# Editing a minibinder against ribonuclease P protein component 4

A tyrosine sits in a loop of ribonuclease P protein component 4 from Thermoplasmata, offering both an aromatic ring and a hydroxyl. This protein is our target, and a 63-residue helical minibinder lies across that loop and the neighboring strands. All structures and outcomes here come from computed models, not measurements.

Target sequence: MSKRKISKKMIQIITQKRIRTLFSLAESKVKQKDITLANRYIIHARNLSMKNVSPIPHDLKHKYCKYCYSYLYPQLTCRIRINHGRIIKQCFHCKKITRIPLK

Starting binder: SEEELEELMKRLEEAMKELEELMKLAEKGDEATYDASMDVLDRIYRIRREYRKAKKREKKKKQ

Here is the predicted structure of the unmutated complex.
């Protein structure tokens, strides 16, 4: 017998696992230089996050551009610099810059 | 504790120096450093998150 309804907790668990799988696939594809497919996996993870109201984990948020949702891989899809105790990330796709303080 | 915050900041500064060196090597076209750079960046974000949590706990203790 299957369950008659799925709890909110179970939906969150399943969604979080799927998000992490999509990020792992994106990394694999970006290493193979398939940037287009890597970005499709990130867009899928974003859509799933919004659909199920299940935030992308904090440890994954630095891995994509918050403006265009491209997968960010240092020196391949973004430039990383360190300036005045901040990480400076420039996305190669949209050219926008994110500044991240250490503090 | 303040000892925890100091240790986390020291680790963070060390990782930042490591990332800076990897970025210099990567600019010379050493593709082996791309994966290492991503690993160090992941570690930096993890330590930064730990630092912010510890700082938040210290702030609550003073209220």
């Amino acid at each position: 017998m299957s369950k008659r309804k799925i709890s909110k907790k179970m939906i969150q668990i399943i969604t979080q696992k799927r998000i992490r799988t999509l990020f792992s696939l994106a990394e694999s594809k970006v290493k193979q230089k398939d940037i287009t497919l890597a970005n499709r996996y990130i867009i899928h993870a974003r859509n799933l996050s919004m659909k199920n109201v299940s935030p992308i984990p904090h440890d994954l948020k630095h891995k994509y551009c918050k403006y265009c949702y491209s997968y960010l891989y240092p020196q391949l899809t973004c430039r990383i610099r360190i300036n005045h105790g901040r990480i400076i990330k420039q996305c190669f796709h949209c050219k926008k810059i994110t500044r991240i303080p250490l503090k | 504790s303040e000892e925890e915050l100091e240790e986390l900041m020291k680790r963070l500064e060390e990782a930042m120096k490591e990332l800076e060196e990897l970025m210099k090597l990567a600019e010379k076209g050493d593709e082996a450093t791309y994966d290492a750079s991503m690993d160090v960046l992941d570690r930096i974000y993890r330590i930064r998150r730990e630092y912010r949590k510890a700082k938040k706990r210290e702030k609550k203790k003073k209220q």

Each step edits the parent, the best binder so far, and is compared with it. Edits come in groups, so their individual effects are uncertain.

## Step 1: M to Y at position 23, D to T at 42, R to V at 48

Problem: What happens when a ring arrives and two charges leave?

Solution: The calculation strongly disfavors it. Y23 adds a hydrogen bond to target R79, but T42 loses the salt bridge to target K63, and V48 no longer reaches target I100 or the P101 backbone.

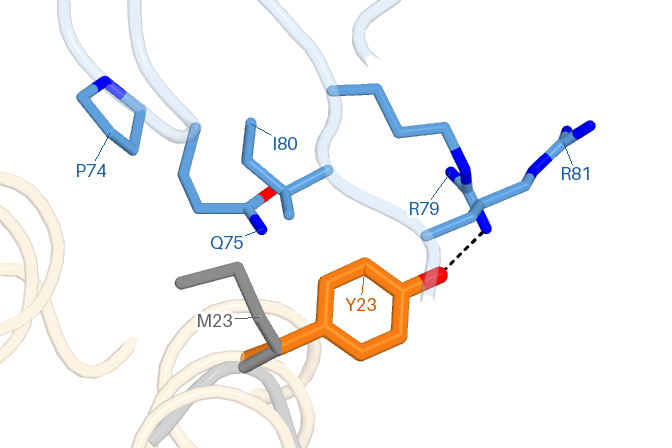
M to Y at position 23 near target Q75, R79 and I80, with the old side chain gray, the new orange and target residues blue. Each close-up shows one of several predicted models, with close polar atoms joined by dashes; only those that persist from model to model count as bonds in the text.

## Step 2: L to Y at position 12, M to V at 16, E to I at 20

Problem: How does the first helix take bulkier or branched residues?

Solution: The design ranks lower. Y12 bonds to the backbone of target G85 and I20 settles against target I82, but the shorter V16 gives up target I87 and L102.

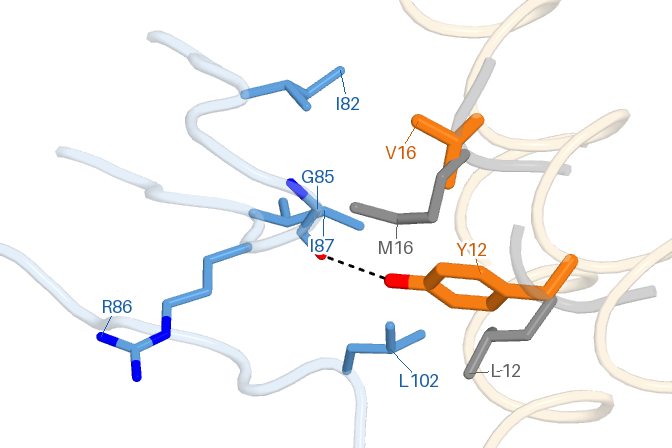
M to V at position 16 and L to Y at 12, near target I82, G85 and L102.

## Step 3: L to I at position 41, R to M at 48

Problem: Can an isomer and an uncharged chain stand in?

Solution: They are predicted to destabilize the complex. I41 shifts from target H62 to I80. M48 keeps target L102 but loses I100 and, lacking a donor, the hydrogen bond to the P101 backbone.

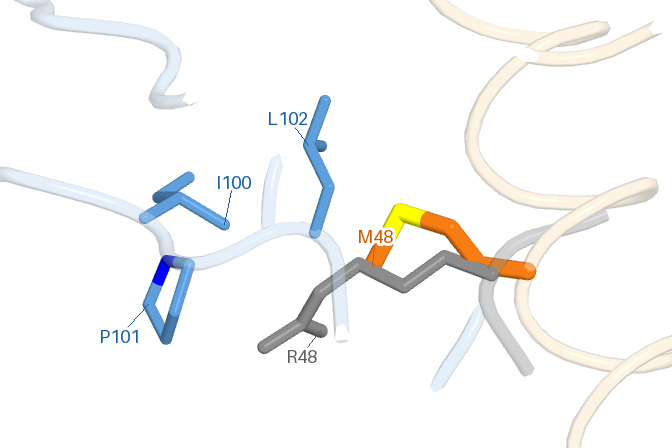
R to M at position 48, near target I100, P101 and L102.

## Step 4: L to I at position 19, R to N at 48, R to K at 49

Problem: Can other polar residues replace the two arginines?

Solution: The edits are expected to reduce affinity. I19 still meets target I82. N48 bonds to the backbone of target K103 instead of P101 and misses I100, while K49 lets go of target H58. Reach may matter alongside polarity.

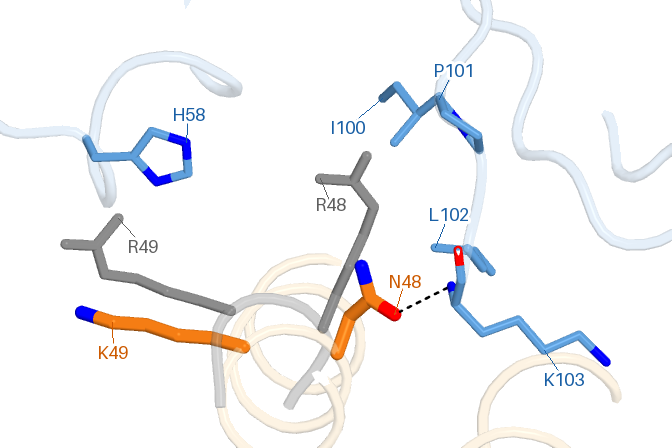
R to N at position 48 and R to K at 49, near target H58, I100 and K103.

## Step 5: M to F at position 16, L to H at 19

Problem: Do two rings fit against the target's strands?

Solution: The pair is predicted to be severely damaging. Both original residues rest on target I82, and rigid rings may crowd it, but the model cannot place this binder reliably enough to tell.

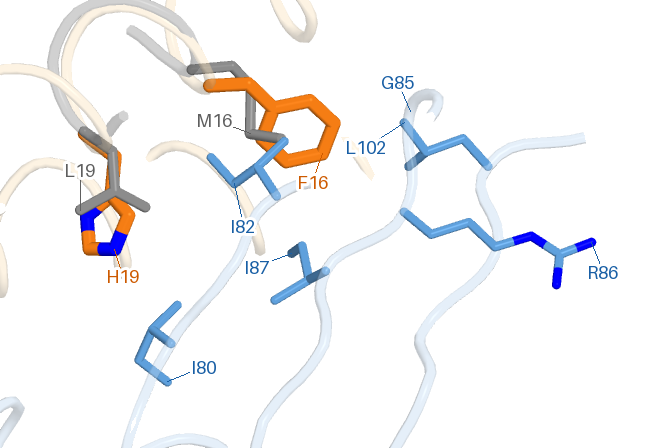
M to F at position 16 and L to H at 19, near target I82 and I87.

## Step 6: Y to P at position 45, K to Q at 55

Problem: How does the second helix respond to proline and an amide?

Solution: The design ranks far lower. P45 loses the ring's contacts with target H62 and I100, and proline probably strains the helix. K55 only grazed target K103 to begin with.

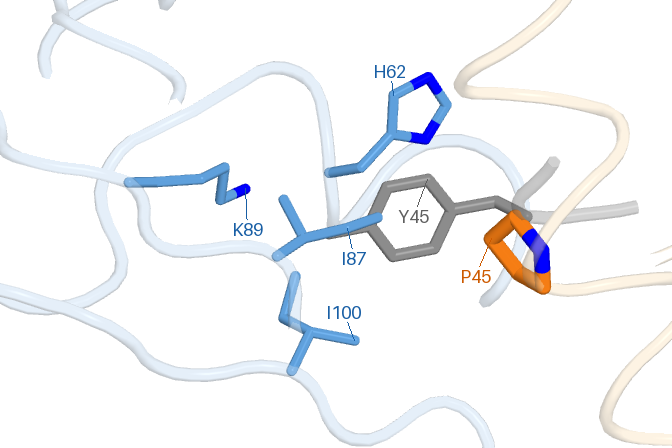
Y to P at position 45, near target H62 and I100.

## Step 7: E to Q at position 27, D to S at 35, L to I at 41

Problem: What does removing two acids and rebranching a leucine do?

Solution: It is predicted to be tolerated, with no real gain, so the parent stays. Q27 remains peripheral, S35 bonds to target Y73 through backbone, and I41 again trades target H62 for I80. This hints that position 48 caused the loss in step 3.

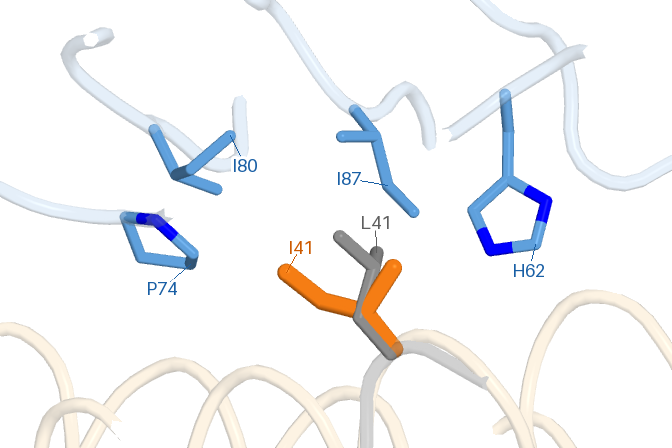
L to I at position 41, near target H62 and I80.

## Step 8: E to V at position 31, R to L at 48, R to Q at 49

Problem: Are these three charges dispensable?

Solution: Their removal is disfavored by the calculation. V31 loses the salt bridge to target K33, L48 retains only target L102, and Q49 merely brushes target H58 and D59.

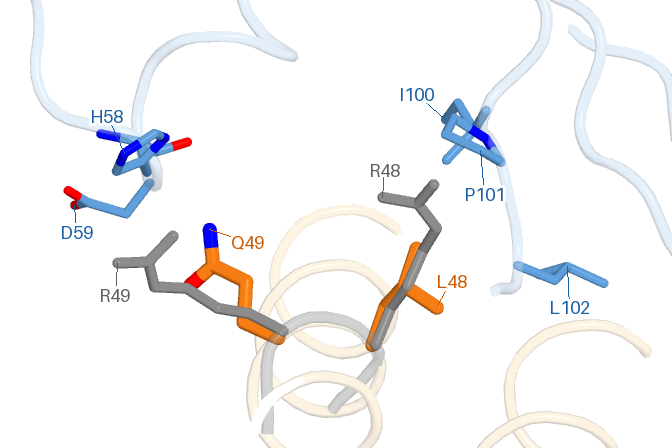
R to L at position 48 and R to Q at 49, near target H58, I100 and L102.

## Step 9: L to A at position 12, E to K at 31, L to F at 41

Problem: How do a trim, a charge reversal and a ring combine?

Solution: They are predicted to destabilize the complex. F41 expands from target H62 to P74, I80, I87 and K89, yet binder K31 cannot pair with target K33, and A12 offers target L102 less surface. Wider contact does not guarantee improvement.

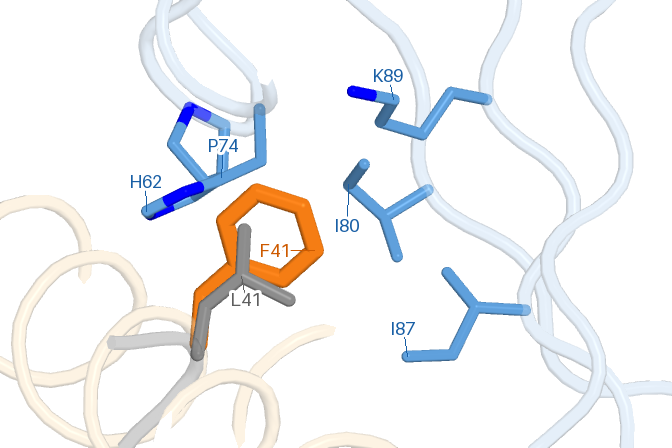
L to F at position 41, near target H62, P74 and I80.

## Step 10: L to A at position 19, M to T at 38

Problem: What follows from shrinking two hydrophobic residues?

Solution: The ranking is essentially unchanged, and the parent stays. A19 nearly leaves target I82, while T38 keeps target Y73 but drops K63 and P74. A new salt bridge from binder D35 to target K31 may compensate.

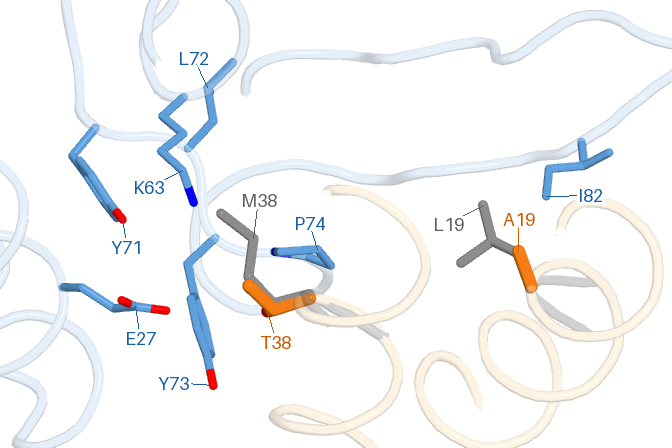
M to T at position 38 and L to A at 19, near target Y73, P74 and I82.

## Step 11: L to M at position 12, M to N at 23, Y to F at 45

Problem: What if polarity moves from position 45 to 23, with a more flexible chain at 12?

Solution: The edits are predicted to stabilize the complex, making this the new parent. M12 keeps target L102. Where methionine only packed, N23 hydrogen-bonds to target Q75 and the I80 backbone. F45 adds target I87 to H62 and I100, a plausible fit for a nonpolar ring.

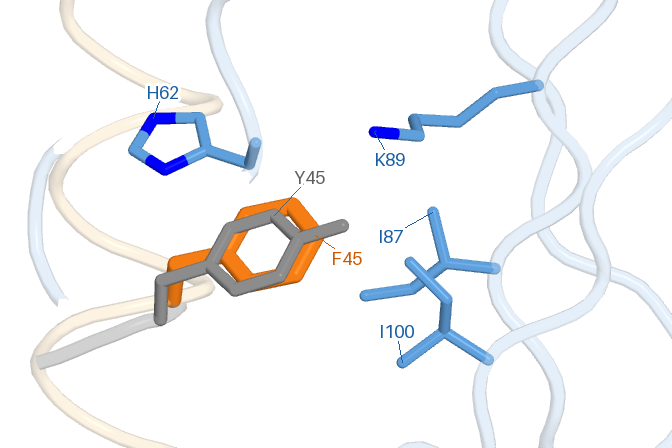
Y to F at position 45, near target H62, I87 and I100.

## Step 12: E to R at position 31, D to W at 35, F to T at 45

Problem: Can two acids and a ring give way to very different residues?

Solution: The result is predicted to be highly damaging. R31 puts positive charge beside target K33, W35 touches target Y73 without the former hydrogen bond, and little T45 loses target I87 and I100.

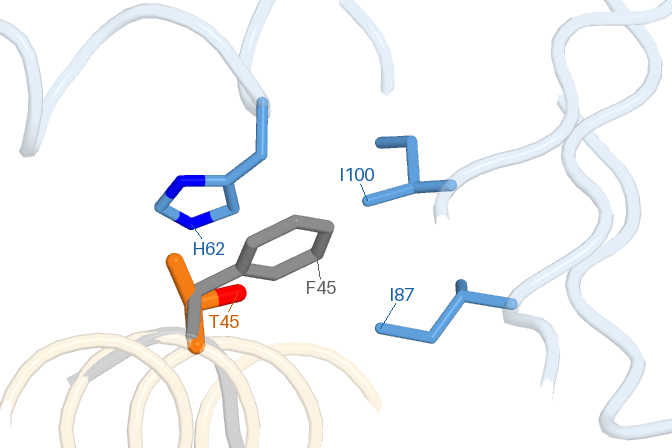
F to T at position 45, near target H62, I87 and I100.

## Step 13: D to E at position 35, L to M at 41

Problem: What does extra length do at these positions?

Solution: It is expected to enhance affinity, and this becomes the parent. E35 exchanges a hydrogen bond to target Y73 for a salt bridge to target K31. Flexible M41 adds target P74 while keeping H62 and I80. Binder E27 also pairs with target R79.

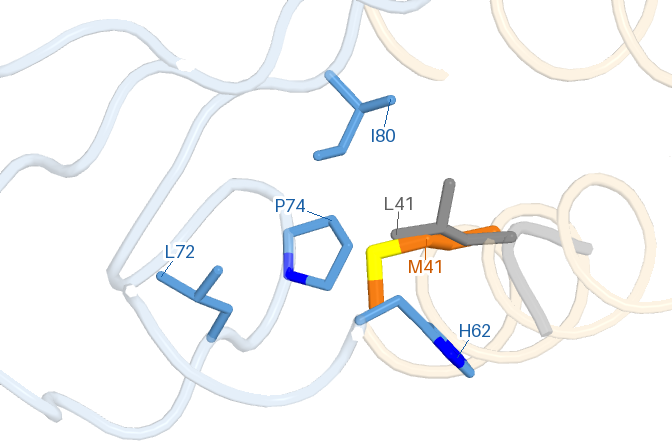
L to M at position 41, near target H62, P74 and I80.

## Step 14: E to A at position 3, E to G at 27, S to M at 37

Problem: Can three polar side chains go?

Solution: The calculation disfavors the change. Position 3 stays out of contact, but G27 loses the salt bridge to target R79. M37 reaches target I80 while surrendering serine's hydrogen bond to target Q75.

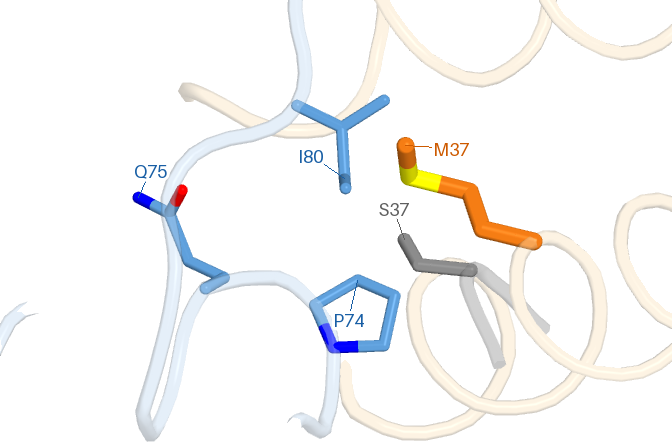
S to M at position 37, near target P74, Q75 and I80.

## Step 15: L to M at position 19, N to Q at 23

Problem: How do longer chains fare on the first helix?

Solution: This design ranks lower. M19 gains target P74, but Q23 loses both hydrogen bonds, to target Q75 and the I80 backbone. Its extra carbon may misplace the amide. Binder E27 also parts from target R79.

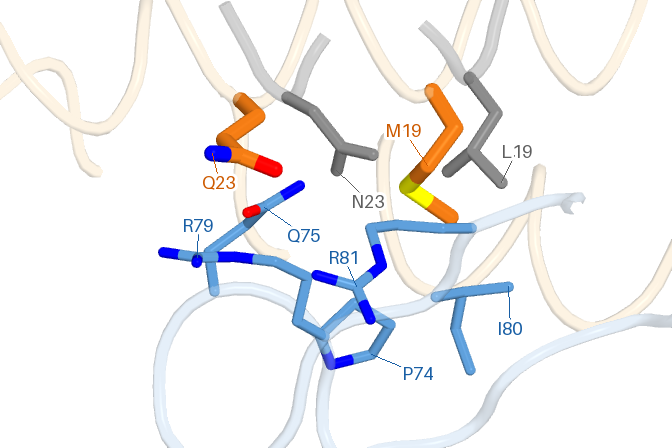
N to Q at position 23 and L to M at 19, near target Q75 and I80.

## Step 16: M to Q at position 16, L to I at 19, Y to F at 34

Problem: What comes of adding an amide, rebranching a leucine and removing a hydroxyl?

Solution: The combination is predicted to be advantageous and is kept. Q16 gives up target L102 but bonds to the I82 backbone, probably satisfying an exposed strand edge. I19 keeps target I80, and F34 preserves the contacts with target Y73, Q75 and L76.

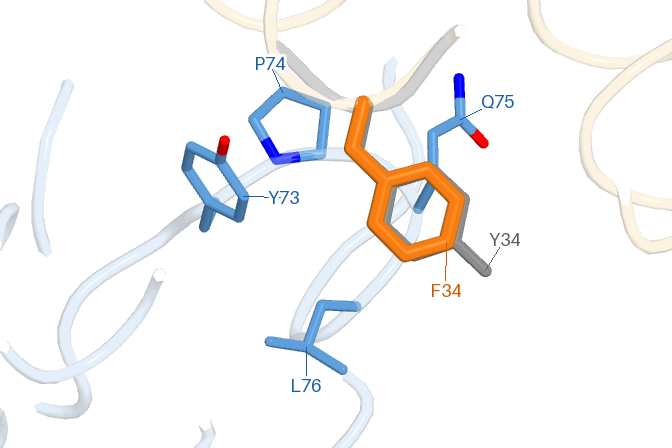
Y to F at position 34, near target Y73, Q75 and L76.

## What this target wants

The best design combines steps 11, 13 and 16 and ranks far above the start, with a confidently modeled interface.

Final binder: SEEELEELMKRMEEAQKEIEELNKLAEKGDEATFEASMDVMDRIFRIRREYRKAKKREKKKKQ

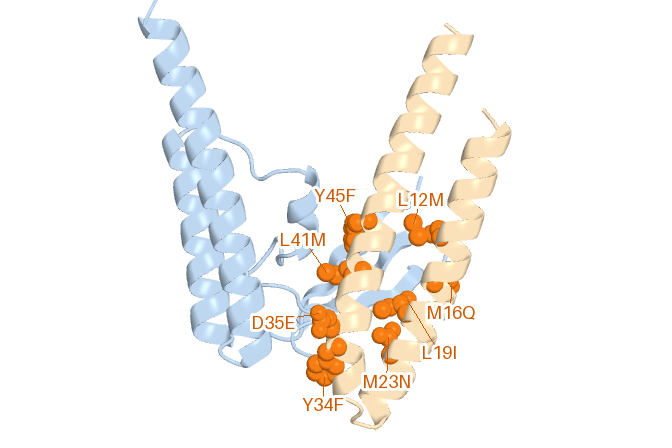
The final complex, with the target pale blue, the binder pale orange and changed side chains as orange spheres.

The predictions favor a nonpolar center: F45 against target H62, I87 and I100, flexible M41 between target H62, P74 and I80, and F34 on the target's Y73 loop. Along the strand, they favor amides that meet the target's backbone, Q16 at I82 and the shorter N23 at I80, with S37 bonding to target Q75.

Around this center, binder acids E27, E31, E35 and D42 pair with target R79, K33, K31 and K63, respectively. Position 48 appears to need arginine's reach and hydrogen bonding, since every design replacing it ranks lower.

The calculations argue against positive charge at binder position 31, proline or threonine at 45, glutamine at 23, and rings at both 16 and 19, though each was tried alongside other edits.